Engineer: The target is Large polyvalent protein associated domain-containing protein, possibly just one domain of it: MGGEGRMKYKCIKEMCLPKCDGDGFEIPNEYGFVTVGSIWERDDGTSFIGGDVHLDSLNDDSDFGWLEMPLEDLRENFVLIE

The starting nanobody, numbered sequentially along the chain, is: QVQLQESGGGLVQPGGSLRLSCSASGSISELPLMGWYRQALGKQRELVANIFIGGRANYIDSVKGRFTISRDNAKNMVYLQMNSLKPEDTAVYFCNAVRPSPNNPFSIEYYWGQGTQVTVSS

In silico complex, binder last:
Amino acid sequence: MGGEGRMKYKCIKEMCLPKCDGDGFEIPNEYGFVTVGSIWERDDGTSFIGGDVHLDSLNDDSDFGWLEMPLEDLRENFVLIE
Amino acid sequence: QVQLQESGGGLVQPGGSLRLSCSASGSISELPLMGWYRQALGKQRELVANIFIGGRANYIDSVKGRFTISRDNAKNMVYLQMNSLKPEDTAVYFCNAVRPSPNNPFSIEYYWGQGTQVTVSS
Repeated sequence: MGGEGRMKYKCIKEMCLPKCDGDGFEIPNEYGFVTVGSIWERDDGTSFIGGDVHLDSLNDDSDFGWLEMPLEDLRENFVLIE
Repeated sequence: QVQLQESGGGLVQPGGSLRLSCSASGSISELPLMGWYRQALGKQRELVANIFIGGRANYIDSVKGRFTISRDNAKNMVYLQMNSLKPEDTAVYFCNAVRPSPNNPFSIEYYWGQGTQVTVSS
């Protein structure tokens, strides 16, 4: 307990999002899916710059390695599990 | 608003083939993700296959190697080629489209067709 600082979330609403390149620009006509039941970990080091939270994938097979979104969308599409 | 219309269902013998078509119309010019779901009598609707606008396709295990999904992005059409059909493929097949909501990109809008019956029986 005492050494674990990161919160984990489970996706409860599917999302279809554009994919981005390494510089953060959308790649034309490339989309990915965030599936219900997928597991994500919030990164405390980046969570509130510009109001967005950062989530890292803990899934073996995911269209996205990470996601960034406003806190209100985290609350809408995910549930805290740890 | 998106409207979807399926065609190509019918009665076929085991081992036979059918090709389903779905046209998308309405106020949307492009659909990021389209697909096919099916619902057998007394069962829940299940994904069969979907395909992203860029061409990447996904299939459930029970249809891999037998079904092929494809799309024509210029016409907003999606197709399901169904080969080696089995009685357990009998269902109503629904065309589906998914896009991010115009008001919130982290929300999804779902669009469904009315369905087309596929019956595999000897």

Analyst: All structures and binding outcomes here are computed predictions, not measurements.

Engineer: What does F106L do in the binder's CDR3?

Analyst: It is predicted to diminish binding sharply. Phe106 lies against the target's Met15, Leu17, Met69, Pro70 and Asp73, and with leucine the binder cannot be placed reliably. This mostly hydrophobic patch probably needs the breadth of an aromatic ring.

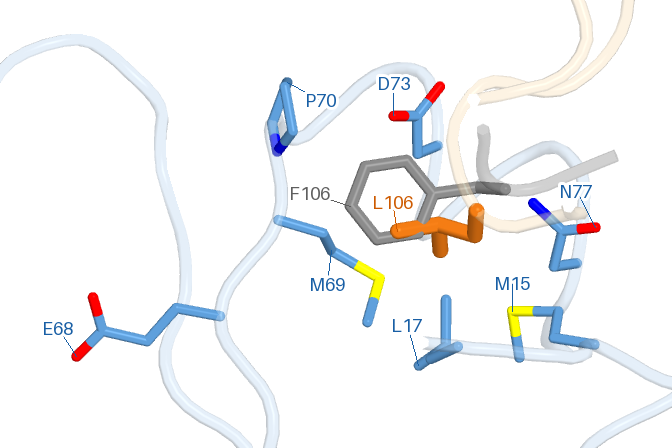
F106L near the target's Met15, Leu17, Met69, Pro70 and Asp73, with the old side chain gray, the new one orange and target residues blue. The close-ups each come from a single predicted structure, whose polar contacts are dashed; only those that persist from model to model count as bonds in the text.

Engineer: How about S29I/S107T/I108L/E109D?

Analyst: Predicted binding is greatly reduced, and no dependable complex emerges. Of the mutated residues, only Ile108 has consistent contacts in the incumbent, resting on the target's Glu14, Met15, Cys16 and Phe33. That makes it a suspect, but the others could alter loop shape, so the cause stays open.

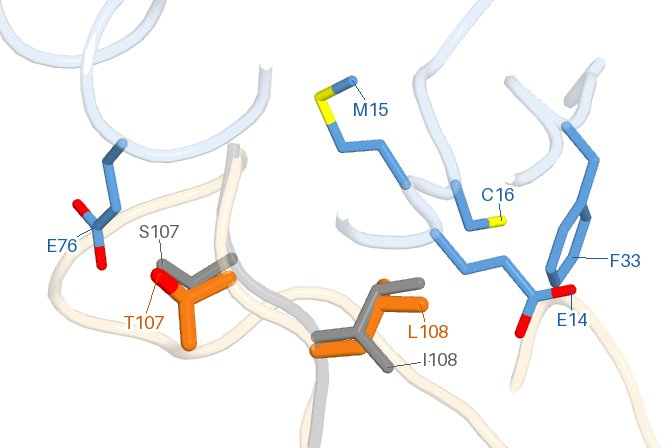
I108L and S107T with the target's Glu14, Met15, Cys16, Phe33 and Glu76.

Engineer: And E30W/F52L/R56K/Y110H?

Analyst: Predicted binding falls steeply, leaving the binder's position uncertain. In the incumbent's CDR2, Phe52 covers the target's Tyr31 and Gly32, while Arg56 forms a salt bridge with Asp63 and a hydrogen bond to the Tyr31 backbone. The binder's Tyr110 hydrogen-bonds to Glu14, and its Glu30 only grazes Asn29. With all of these disturbed, no single mutation can be blamed.

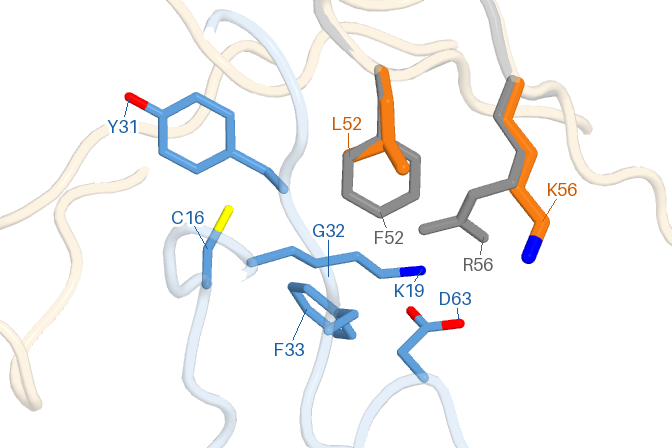
F52L and R56K, overlaid on the earlier design's pose, with the target's Lys19, Tyr31, Gly32 and Asp63.

Engineer: What happens with F52P/R56N/N104D/Y110L?

Analyst: This candidate is predicted to diminish binding severely and has no trustworthy placement. It removes the binder's ring at 52, positive charge at 56 and hydroxyl at 110. It also turns Asn104, which hydrogen-bonds to the target's Asp73, into an acid that could repel that partner. Any of these might contribute.

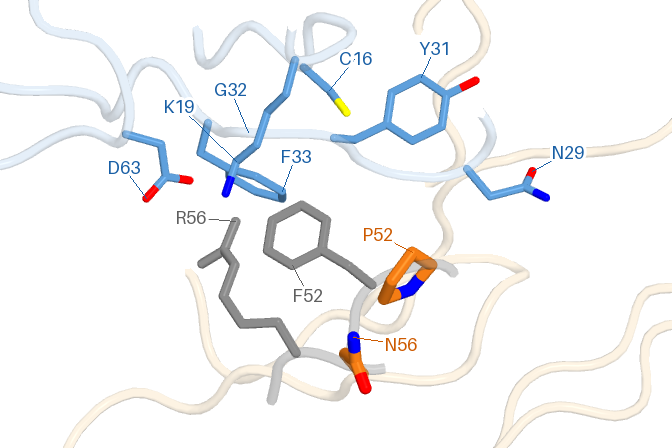
F52P and R56N with the target's Lys19, Tyr31, Gly32 and Asp63.

Engineer: Suppose we combine L33I/F106L.

Analyst: Predicted binding is again much reduced, with no clear binding mode. The binder's Leu33, in CDR1, normally leans on the target's Phe33, and isoleucine branches closer to the backbone. But F106L alone gives a similar loss, so we learn little about position 33.

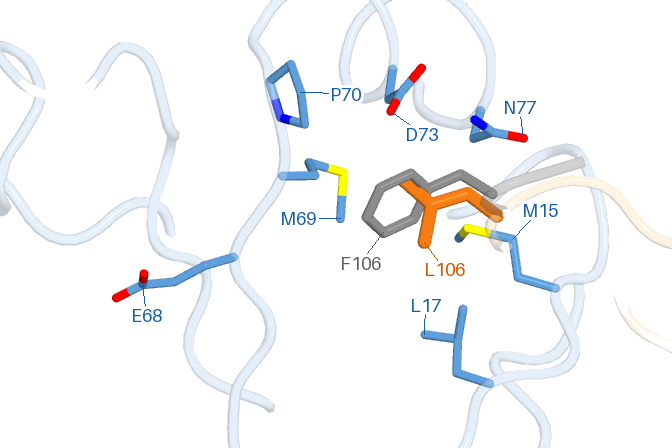
F106L with the target's Met15, Leu17, Met69, Pro70 and Asp73.

Engineer: What about I53F/F106I?

Analyst: The pair is predicted to diminish binding heavily, and the complex is unresolved. The binder's Ile53 sits against the target's Asn29 and Tyr31, where a ring might crowd. Isoleucine at 106, like leucine, probably cannot replace the flat face of phenylalanine, although the two effects aren't separated.

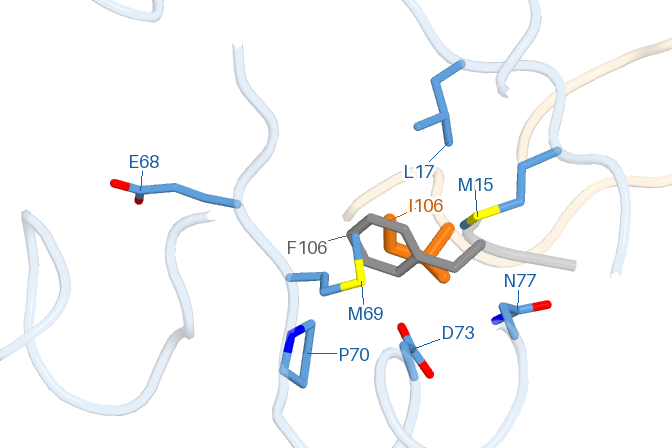
F106I with the target's Met15, Leu17, Met69, Pro70 and Asp73.

Engineer: How does P100Y fare in CDR3?

Analyst: Predicted binding is reduced by a wide margin, without a credible docking position. The binder's Pro100 only brushes the target's Cys16, so lost contact hardly explains it. Proline may hold the loop in shape, or tyrosine may be too bulky here.

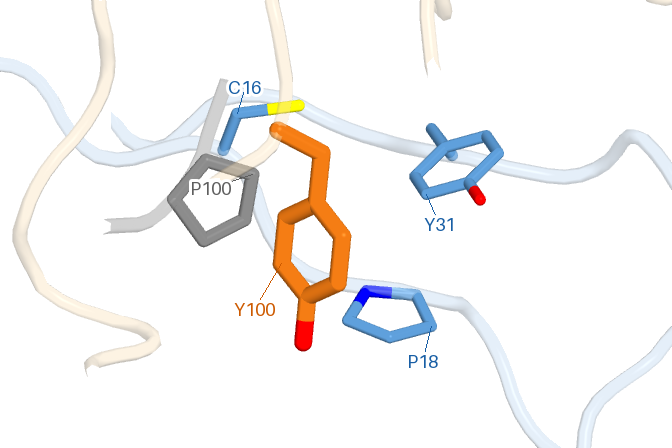
P100Y with the target's Cys16, Pro18 and Tyr31.

Engineer: Next is N103D/Y110W, in the same loop.

Analyst: Predicted binding is improved, and this becomes the incumbent. Trp110 trades tyrosine's hydrogen bond to the target's Glu14 for packing against Glu14 and Phe33. The binder's residue 103 has no lasting contact before or after, and its Gly54 loses a backbone hydrogen bond to the target's Asn29. The larger ring may help, but so might Asp103, indirectly.

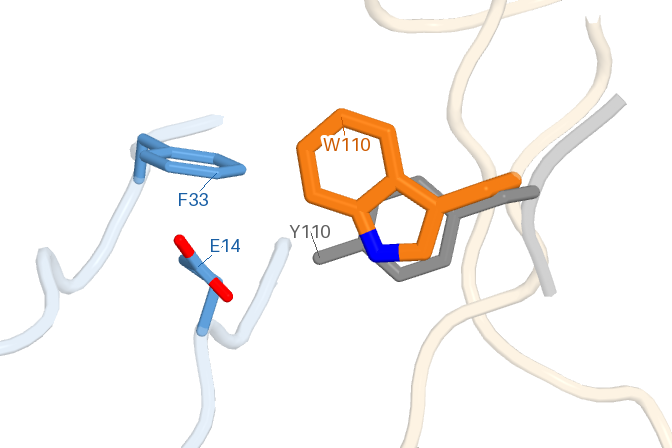
Y110W with the target's Glu14 and Phe33.

Engineer: On that background, what does F52L/R56Q do?

Analyst: It is predicted to diminish binding drastically, and the binder finds no settled position. Leucine lacks the ring that lies over the target's Tyr31 and Gly32, and neutral glutamine cannot form a salt bridge with Asp63. Either loss could matter.

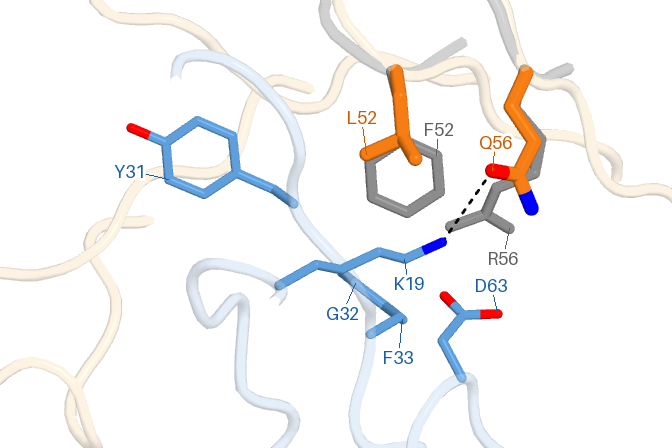
F52L and R56Q with the target's Lys19, Tyr31, Gly32 and Asp63.

Engineer: And N104P by itself?

Analyst: A large drop in predicted binding follows, with the complex too uncertain to interpret. Proline cannot donate the hydrogen bond that the binder's Asn104 makes to Asp73 on the target's helix. It also restricts the backbone, which could displace the nearby Phe106.

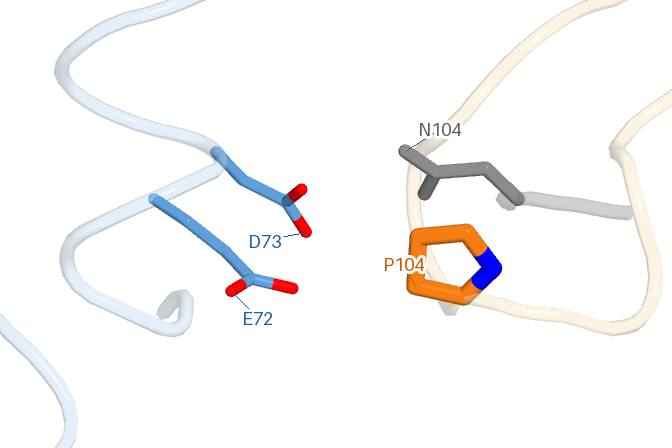
N104P with the target's Glu72 and Asp73.

Engineer: What comes of I53L/N104S?

Analyst: Predicted binding is strongly reduced. Leu53 keeps only a glancing contact with the target's Asn29, where isoleucine fits against both Asn29 and Tyr31. Ser104 just reaches the target's Asp73 and loses the hydrogen bond, probably because it is shorter than asparagine. Both sites loosen, so their shares of the loss are unclear.

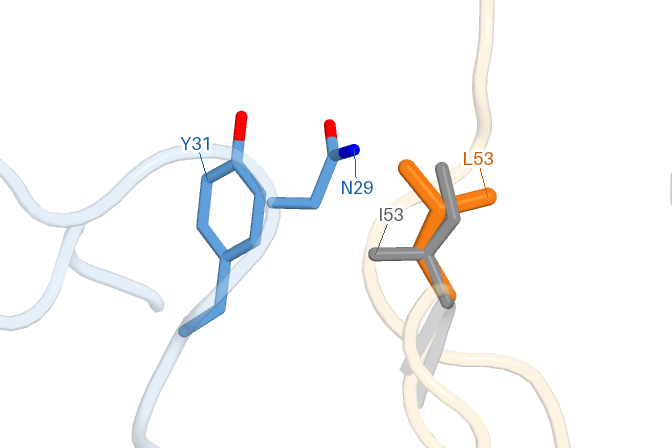
I53L with the target's Asn29 and Tyr31.

Engineer: Does S107N change anything?

Analyst: Predicted binding is essentially unchanged, so the incumbent stays. The binder's Ser107 has no regular partner, and asparagine merely skims the target's Glu76 and Asn77. Such light contact at the rim apparently adds little.

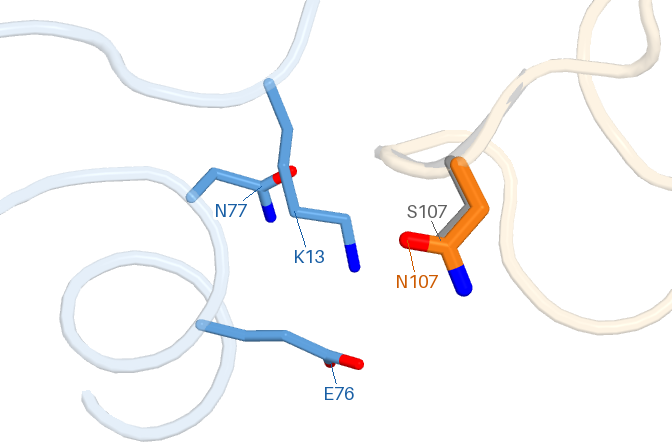
S107N with the target's Lys13, Glu76 and Asn77.

Engineer: What about P105I?

Analyst: It is predicted to boost binding and is carried forward. The binder's Pro105 only grazes the target's Cys16 and Leu17, whereas isoleucine nestles against Leu17. That plausibly extends the hydrophobic contact already made by neighbouring Phe106.

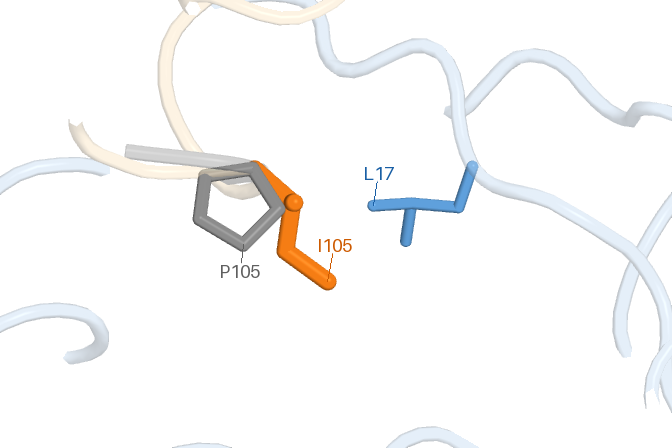
P105I with the target's Leu17.

Engineer: How does R56K compare with that incumbent?

Analyst: Predicted binding is reduced. Lysine keeps the salt bridge to the target's Asp63 and still sits near the like-charged Lys19, but the hydrogen bond to the target's Tyr31 backbone disappears. The binder's Ile108 regains contact with the target's Phe33, without making up the difference. Charge alone seems insufficient, as arginine's branched tip can engage both partners.

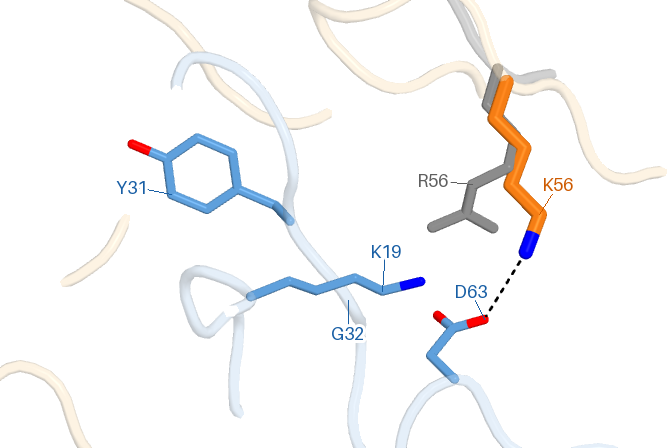
R56K with the target's Lys19, Tyr31, Gly32 and Asp63.

Engineer: And P32E in CDR1?

Analyst: That is predicted to diminish binding greatly, and no reliable arrangement remains. The binder's Pro32 rests against the target's Tyr31, a pairing that suits proline's compact ring. Glutamate puts a flexible, charged side chain there and may also loosen the loop.

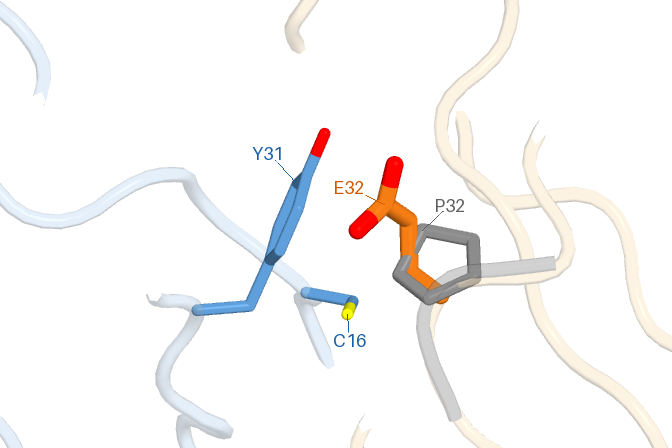
P32E, overlaid on the earlier design's pose, with the target's Cys16 and Tyr31.

Engineer: What do you make of L31Y/V98I/S101T/W110Y?

Analyst: Predicted binding is improved, making this the new incumbent. Tyr110 recovers its hydrogen bond to the target's Glu14 in place of tryptophan's packing. Ile98, like valine, only lightly meets the target's Cys16 and Phe33, and the binder's positions 31 and 101 still make no sustained contact. The contacts don't identify the source of the gain, but tryptophan at 110 is evidently dispensable.

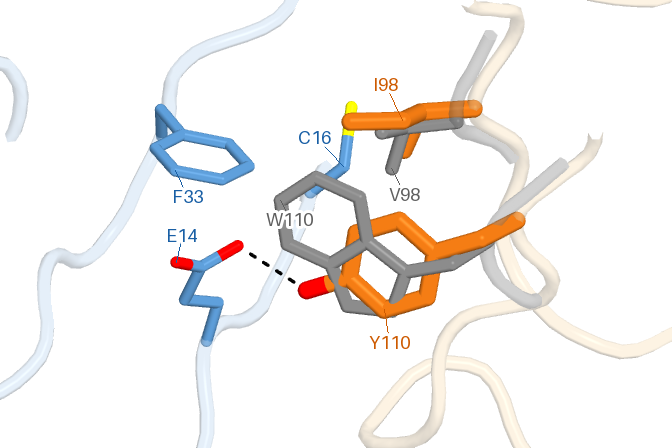
W110Y and V98I with the target's Glu14, Cys16 and Phe33.

Engineer: What does F52H do?

Analyst: Predicted binding is reduced substantially. Histidine fails to maintain phenylalanine's contact with the target's Tyr31 and Gly32, and the binder's adjacent Ile53 loses its hold on Tyr31 too. A smaller, more polar ring appears inadequate here, and the damage spreads along CDR2.

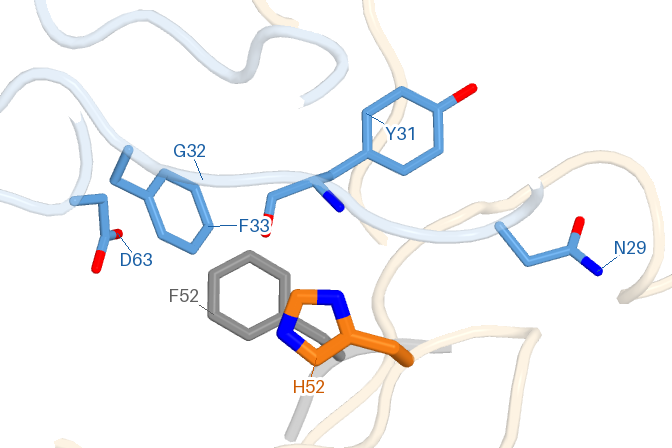
F52H with the target's Asn29, Tyr31, Gly32 and Phe33.

Engineer: And E30D/I108L?

Analyst: Predicted binding stays about level, and the incumbent is kept. Neither acid at binder position 30 engages the target consistently, and Leu108 lies against the target's Glu14, Met15 and Cys16 just as isoleucine does. This suggests I108L alone did not cause the loss with S29I/S107T/I108L/E109D, though the background now differs.

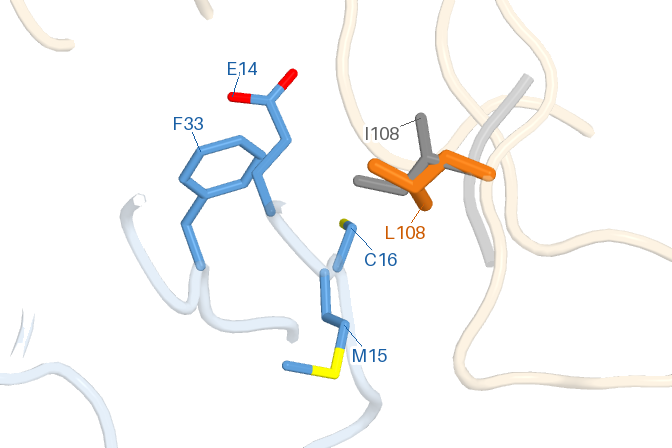
I108L with the target's Glu14, Met15, Cys16 and Phe33.

Engineer: Which design is best overall?

Analyst: The one carrying L31Y/V98I/S101T/N103D/P105I, with position 110 back to tyrosine. Its predicted binding is greatly improved over the start, with moderate confidence in the modelled interface. Its sequence is: QVQLQESGGGLVQPGGSLRLSCSASGSISEYPLMGWYRQALGKQRELVANIFIGGRANYIDSVKGRFTISRDNAKNMVYLQMNSLKPEDTAVYFCNAIRPTPDNIFSIEYYWGQGTQVTVSS

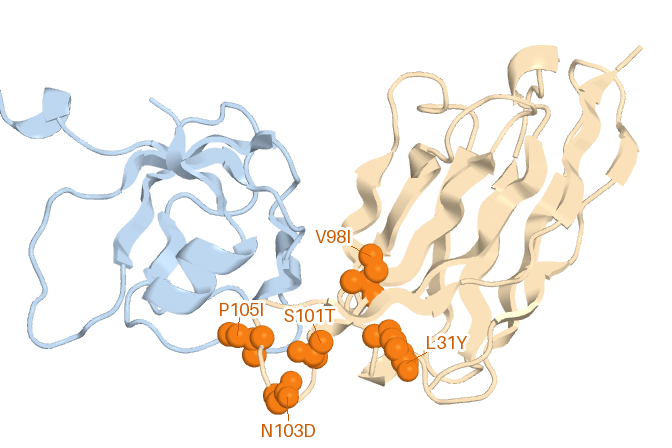
The whole final complex, with the target pale blue, the binder pale orange and side chains that differ from the start as orange spheres.

Engineer: So what does this target want from a binder?

Analyst: In CDR3, the predictions favor Phe106 on the hydrophobic patch formed by the target's Met15, Leu17, Met69 and Pro70, with Ile105 beside it against Leu17. Ile105 is the only gain traced to a single mutation. They also favor Asn104 as a hydrogen-bond donor to the target's Asp73, and isoleucine or leucine at 108 along its Glu14 to Cys16 stretch. Tyrosine and tryptophan at 110 both appear in improved candidates, facing the target's Glu14.

Around the target's Tyr31, they favor the binder's Pro32, the nonpolar ring of Phe52, and Arg56, which links that residue's backbone to the target's Asp63. The binder's Ile53 and Leu33 complete the surface, though neither is mutated alone.

The predictions argue against smaller aliphatic side chains at 106, histidine at 52, glutamate at 32, proline at 104 and tyrosine at 100. Even lysine at 56 lowers predicted binding. The favored approach is to preserve the aromatic and hydrogen-bonding anchors and add hydrophobic contact next to them.